Q: The target is a DUF600 family protein from Bhargavaea, possibly just one domain of it.

Target sequence: MDTTNLETTTQQLIETIIESVPADWDKIMFYGENRGERADYFYYFFRKDSPEFLPDAEMHYILDLDPTDYHEQTDKINHLILKLAGEFKALGREPFTTMTLMIDDAGGLDLNYGYDPLPFGRAEDYEMKFTKKYVVPEWKARGGRPEKSAMRRVFELFFK

Starting minibinder: MSKKERLLKYYAKLFAFLENPDNDEEYVKKELIAMLKYFRKAKGNNFDFSGYTLDELKFLAGMNLERYAYEIKREEEEEEQ

A model of the two together, with the target as the first chain:
């Protein structure tokens, strides 16, 4: 069975996720959903050698990014999730409904698929469970404490 | 100041107060869970936070508070256009 298309699409997805991170990082924690006609995803990245992390959904506000470039990357990632699921089907495999991808800056890569039906239309419905399972332990291992920098950003937005 | 902005400021001050290590742990957990339920209910999600540790609750509450702040700013910008 020739898996070249699946391997190529997997590599394209990984590269696109990495390219979408707008800062120095040493860990990316990605979760994606295939819902058939659309995909949905979120990720977090940790800054190099730091407990500081950013969620993808707010990074364009936090880092003052060009919204056009951000939306183009978001669209490309969603397209690649759907393409990857289609390549499962083309190989005669059950398409995944979920994927989890852990990437580090030393070449570490841990990709896992799930097949449970998805009850609702948003990846963020799983986000609290994902964060508890993966993000909080990593943050604690890095010496993380309750997010004081988040409070500064909140105060900067609403207090002068 | 909008009702949402007042609530954000209240929750931001409450969250900062709850970080004081002299506070009773069960009190802090109860308040963080209530805050999280508010943020998640506004998104149509009744997630159950029972069984989460204090550190997990602090992490999640801070994250959702920041997101709520950015959502308010986004809504204000859209209304001005």
């Amino acid at each position: 069975m020739d898996t070249t298309n699946l391997e190529t699409t997997t590599q394209q997805l990984i590269e696109t996720i990495i390219e979408s991170v707008p800062a120095d990082w040493d860990k990316i924690m990605f979760y994606g959903e295939n819902r058939g006609e659309r995909a949905d995803y979120f990720y977090y990245f940790f800054r190099k050698d730091s407990p500081e992390f950013l969620p993808d959904a707010e990074m364009h506000y936090i880092l003052d990014l060009d919204p056009t470039d951000y939306h183009e990357q978001t669209d490309k990632i969603n397209h690649l999730i759907l393409k990857l699921a289609g390549e499962f089907k083309a190989l005669g495999r059950e398409p995944f409904t979920t994927m989890t991808l852990m990437i580090d800056d030393a070449g570490g890569l841990d990709l896992n698929y799930g097949y449970d039906p998805l009850p609702f239309g948003r990846a963020e419905d799983y986000e609290m469970k994902f964060t508890k399972k993966y993000v909080v332990p990593e943050w604690k291992a890095r010496g993380g404490r309750p997010e004081k920098s988040a409070m500064r950003r909140v105060f900067e937005l609403f207090f002068k | 100041m909008s009702k949402k902005e007042r609530l954000l400021k209240y929750y931001a001050k409450l969250f900062a107060f709850l970080e004081n290590p002299d506070n009773d742990e069960e009190y802090v957990k109860k308040e963080l869970i209530a805050m999280l339920k508010y943020f998640r209910k506004a998104k149509g999600n009744n997630f159950d936070f029972s069984g989460y540790t204090l550190d997990e609750l602090k992490f999640l509450a801070g994250m959702n508070l920041e997101r709520y702040a950015y959502e308010i700013k986004r809504e204000e910008e859209e209304e001005e256009q």

A: All structures and binding effects discussed here come from computation, not measurement.

Q: What happens in the first round, with F15Y and F59W?

A: Predicted affinity falls sharply, so the starting design stays. In the binder, F15 of helix 1 lies against target M151, while F59 of helix 3 nestles among target F53, T131, V135, V136 and W139. The variant has no reliable modelled pose. Tryptophan may be too bulky for that pocket, or tyrosine's hydroxyl unwelcome beside methionine.

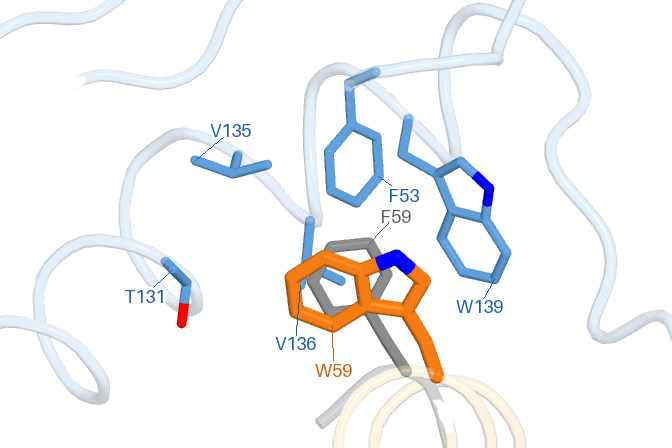
F59W near target F53, T131, V135, V136 and W139, with the old side chain gray, the new one orange and target residues blue. In every panel, a dashed line is a polar contact in that particular model; the text follows the consensus of the predictions, so the two can differ.

Q: And R40L with R74M?

A: Predicted binding is essentially unchanged, and neither is kept. Binder R40, in helix 2, hydrogen-bonds to the backbone of target E124 and touches M128; leucine only rests against E124. In helix 3, methionine takes over R74's contact with target Y61. Neither arginine seems essential in this design.

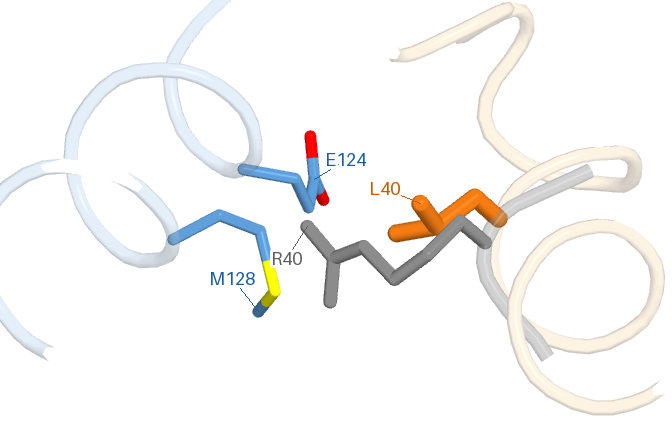
R40L with target E124 and M128.

Q: What does L65I do?

A: It leaves predicted affinity about level and is not adopted. Leucine in helix 3 only grazes target M151 and V154, while isoleucine sits more firmly against V154. Helix 1 trades contacts around target F158 and F159, apparently without net benefit.

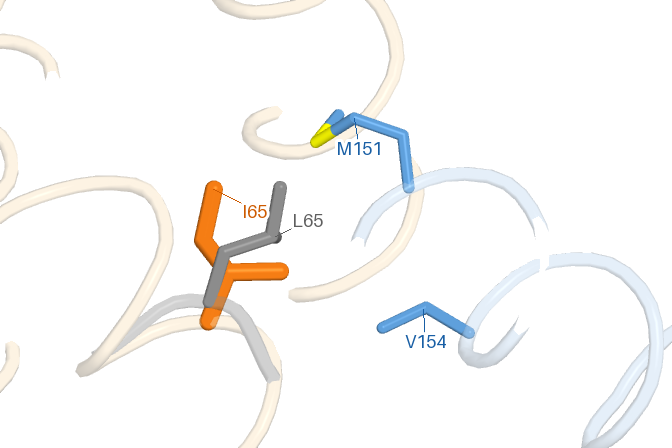
L65I beside target M151 and V154.

Q: How do T53D and E77I fare?

A: Predicted binding is improved, making this the best design so far. Binder T53, in the loop before helix 3, has no consistent partner, but aspartate forms a salt bridge with target K140, which binder D55 gives up. Position 77 only brushes target Y61 either way, and binder A12 and A16 gain contact with target F155. The new charge pairing may help, though neither change is tested alone.

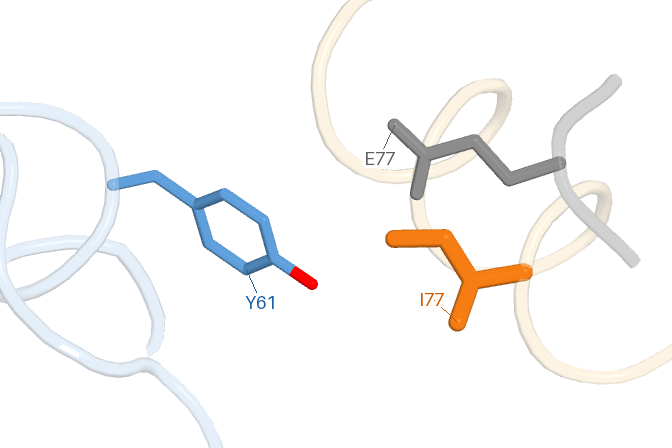
E77I near target Y61.

Q: From there, what about F47E and E56W?

A: The pair is predicted to impair binding severely and is dropped. The binder's loop residue F47 lies across target M128, K129 and K132, and E56 in helix 3 touches target V136 and pairs with K140. No dependable pose emerges. Losing the ring's nonpolar cover, losing the salt bridge or adding tryptophan's bulk could each be responsible.

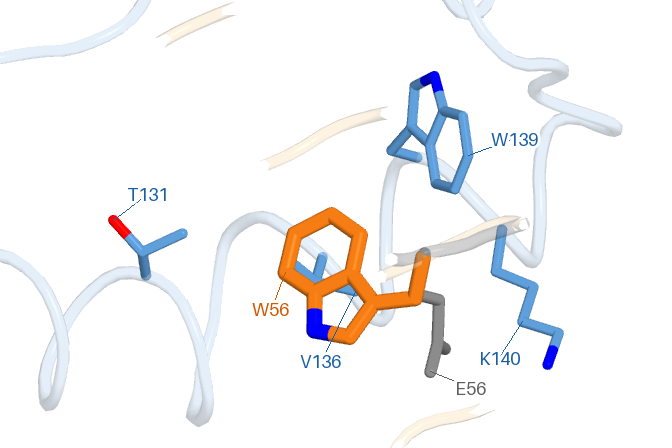
E56W, with the variant overlaid on the earlier pose, near target T131, V136, W139 and K140.

Q: What comes of Y52F and R67F?

A: Predicted affinity holds roughly steady, so the best design so far stands. At loop position 52, phenylalanine keeps tyrosine's contacts with target K132 and V136, suggesting the hydroxyl is dispensable. In helix 3, F67 still touches target P55 and E58 but lacks arginine's hydrogen bond to Y44 and salt bridges to E58 and E127. The ring's nonpolar surface may compensate.

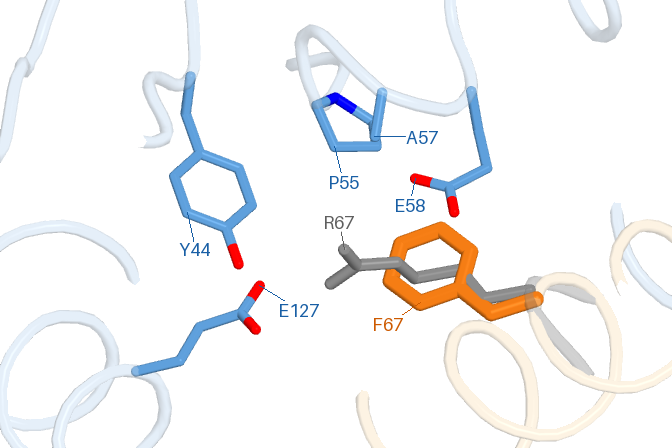
R67F among target Y44, P55, A57, E58 and E127.

Q: And F47R together with R67N?

A: Predicted affinity is much lower, and both are discarded. No trustworthy pose is found. Variants with either charge at binder position 47 have now fared badly, which suggests that the surface around target M128 prefers a ring. However, asparagine at 67 offers neither arginine's charge nor phenylalanine's bulk, and may share the blame.

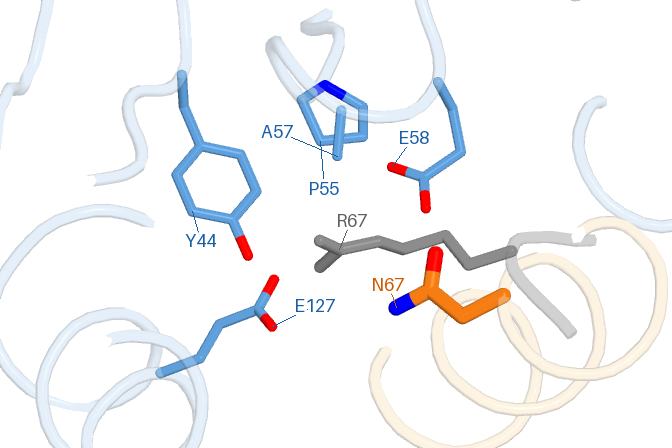
R67N with target Y44, P55, A57, E58 and E127.

Q: What is the result of R40M and E66D?

A: Predicted binding is reduced, so they are set aside. In the best design so far, binder R40 forms salt bridges with target D125 and E127; methionine retains only the M128 contact. In helix 3, the shorter D66 still pairs with target R153 but loses glutamate's contacts with A150 and V154. Either loss could matter.

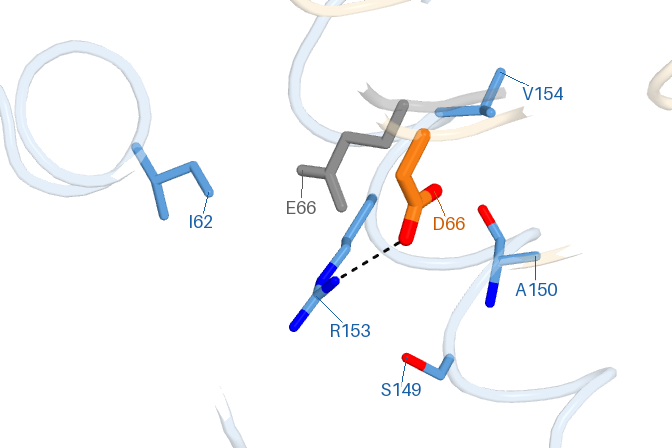
E66D near target I62, S149, A150, R153 and V154.

Q: What if E66D comes with Y52I?

A: Predicted affinity decreases steeply, and this pair is rejected. Isoleucine loses the hold that binder Y52 has on target K132 and V136, while D66 keeps the R153 salt bridge but again misses V154. Since phenylalanine is tolerated at 52, a ring's reach probably matters there, though E66D may contribute.

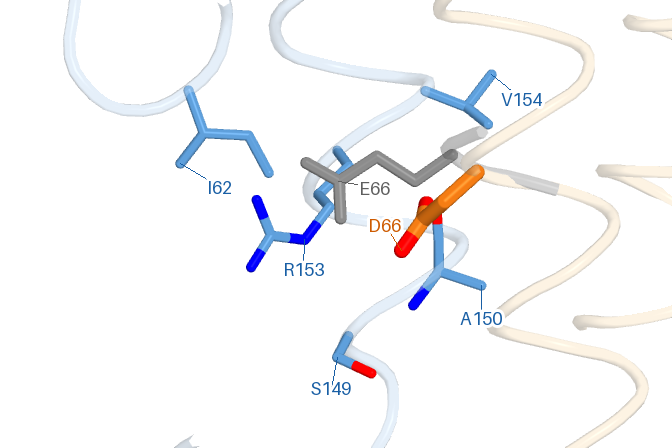
E66D alongside target I62, S149, A150, R153 and V154.

Q: How about F15W and R40F?

A: Together they lower predicted affinity and are not retained. Binder W15 keeps target M151 and adds K148, while F40 touches target M128 but cannot pair with D125 or E127. Those salt bridges are absent from the starting design, which may explain why leucine was tolerated there. Tryptophan's own effect remains unresolved.

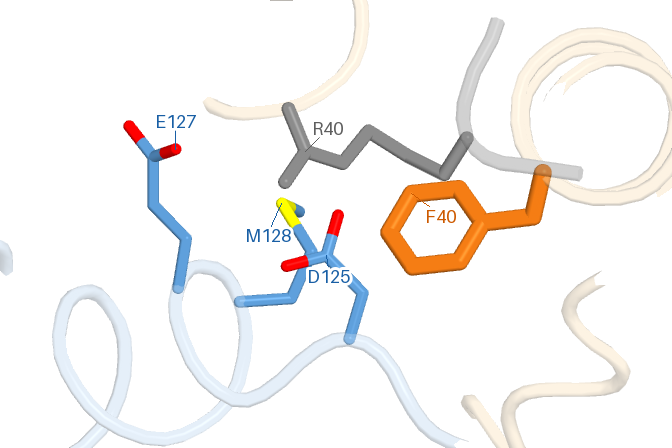
R40F with target D125, E127 and M128.

Q: What does Y11R do?

A: Predicted affinity rises, giving a new best design so far. Tyrosine at this helix 1 position has no lasting target contact. Arginine hydrogen-bonds to the backbone of target M151 and lies along M151, V154 and F155. Its long, flexible chain plausibly suits the nonpolar patch while its tip reaches a polar partner. Binder L18 also gains contact with target P146.

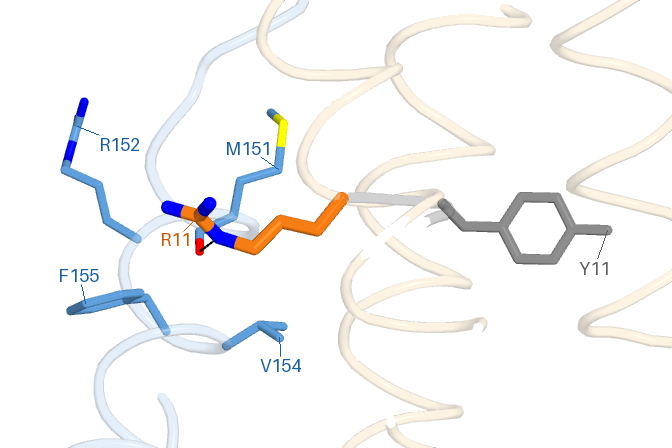
Y11R, with the old binder superimposed on the new pose, near target M151, R152, V154 and F155.

Q: With R11 in place, how do D55S and E56Q turn out?

A: Predicted binding is greatly reduced, and the original residues stay. Neither acid, at the start of helix 3, has a stable contact in the best design so far. The variant docks differently, with S55 skimming target F158 and Q56 meeting M128. Lost contacts at these positions don't explain this, though their negative charge may help orient the binder near the target's lysines.

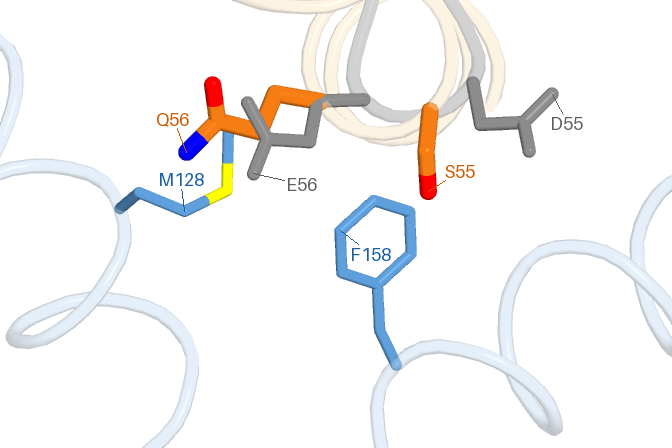
D55S and E56Q, with the old binder overlaid on the new pose, near target M128 and F158.

Q: And N45S by itself?

A: It is predicted to impair binding and is left out. The binder's loop asparagine lightly touches target R122 and A123, whereas serine hydrogen-bonds to D125. Elsewhere, binder R40 loses its salt bridge to target E127, and binder F59 and L60 lose target P146 and V136. These losses may outweigh the new hydrogen bonds in and near the loop.

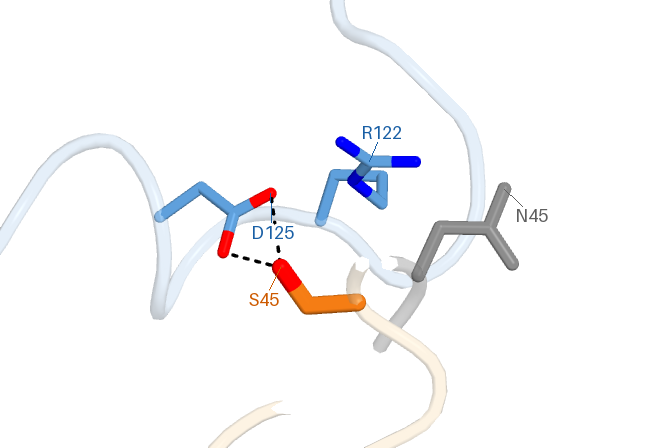
N45S, with the old binder superimposed on the new pose, near target R122 and D125.

Q: What follows from L14F and A69K?

A: Predicted affinity drops heavily, so neither goes forward. Position 14 in helix 1 has no steady partner before or after. Binder A69, in helix 3, fits against target V154 and F158; lysine keeps F158 and hydrogen-bonds to the V154 backbone, but the binder shifts. A long, charged side chain may crowd this spot, or F14 may disturb the binder's own packing.

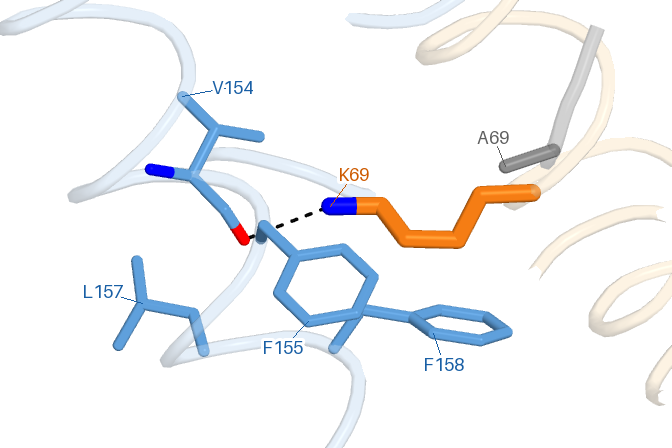
A69K beside target V154, F155, L157 and F158.

Q: And L14Q with R74F?

A: Predicted affinity is far lower, and the pair is passed over. Binder Q14 still has no regular target contact, while F74 settles against target Y61 in place of arginine's faint contacts with A57 and E58. The binder moves, and its L18 loses target P146. Both variants that replace L14 shift the pose, hinting that it supports the binder's shape, though neither isolates it.

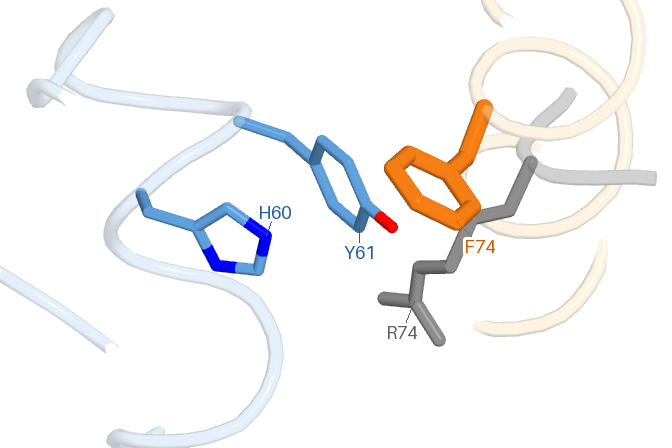
R74F, with the old binder overlaid on the new pose, near target H60 and Y61.

Q: What do L7A and Y70R bring?

A: Predicted affinity increases, and both are kept. In helix 1, alanine gives up most of L7's contact with target F158, which binder L8 now touches. In helix 3, R70 keeps tyrosine's contacts with target E58 and Y61, loses I62 and L157, and adds a salt bridge to E58. That pairing may offset the lost nonpolar contact, but the credit can't be divided between the changes.

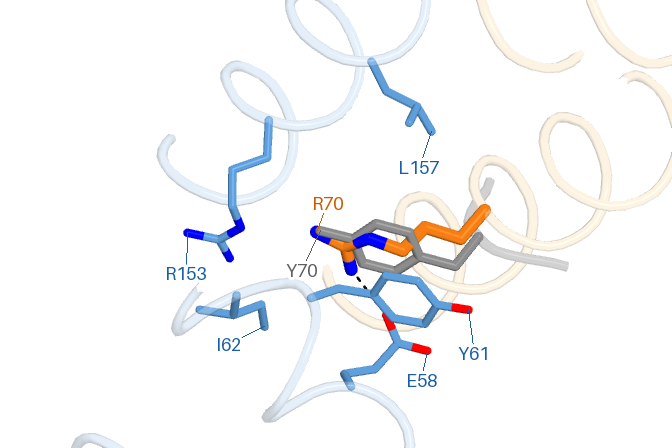
Y70R among target E58, Y61, I62, R153 and L157.

Q: Which design is best overall?

A: The one carrying L7A, Y11R, T53D, Y70R and E77I, whose predicted affinity is far higher than the starting design's and whose interface is modelled with confidence.

Final sequence: MSKKERALKYRAKLFAFLENPDNDEEYVKKELIAMLKYFRKAKGNNFDFSGYDLDELKFLAGMNLERYAREIKREEIEEEQ

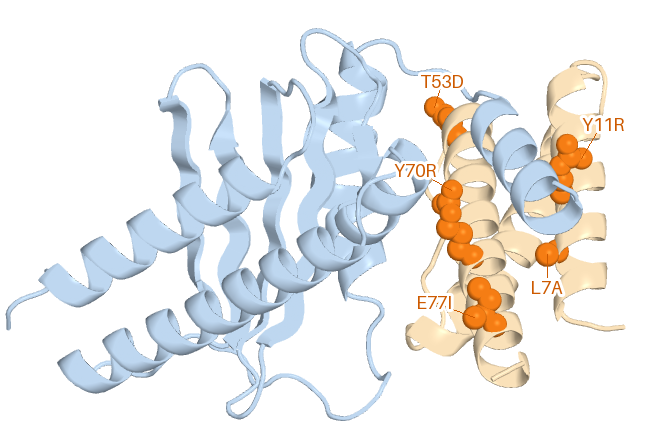
The whole final complex, with the target pale blue, the binder pale orange and side chains that differ from the start as orange spheres.

Q: So what does this target want from a binder?

A: The predictions favor nonpolar contact bordered by matched charges. Binder F59 covers target F53, W139 and P146, while rings at binder 47 and 52 lie over target M128, K132 and V136. Binder L8, F15, L18, L65, a small A69 and I72 line the target's stretch from P146 to F159. Arginine at binder 11, the only gain traced to a single change, combines nonpolar contact there with a backbone hydrogen bond.

Among charges, they favor binder D53 facing target K140, a full-length glutamate at 66 facing target R153, and arginines at 40 and 70 facing target D125, E127 and E58. Position 67 appears to accept arginine or phenylalanine.

They disfavor serine at binder 45. Less certainly, because these changes come in pairs, they argue against charge at 47, losing the ring at 52, enlarging 15, 59 or 69, shortening 66, removing the acids at 55 and 56, and replacing L14. A new contact is no guarantee of better predicted binding when it disturbs the rest of the interface.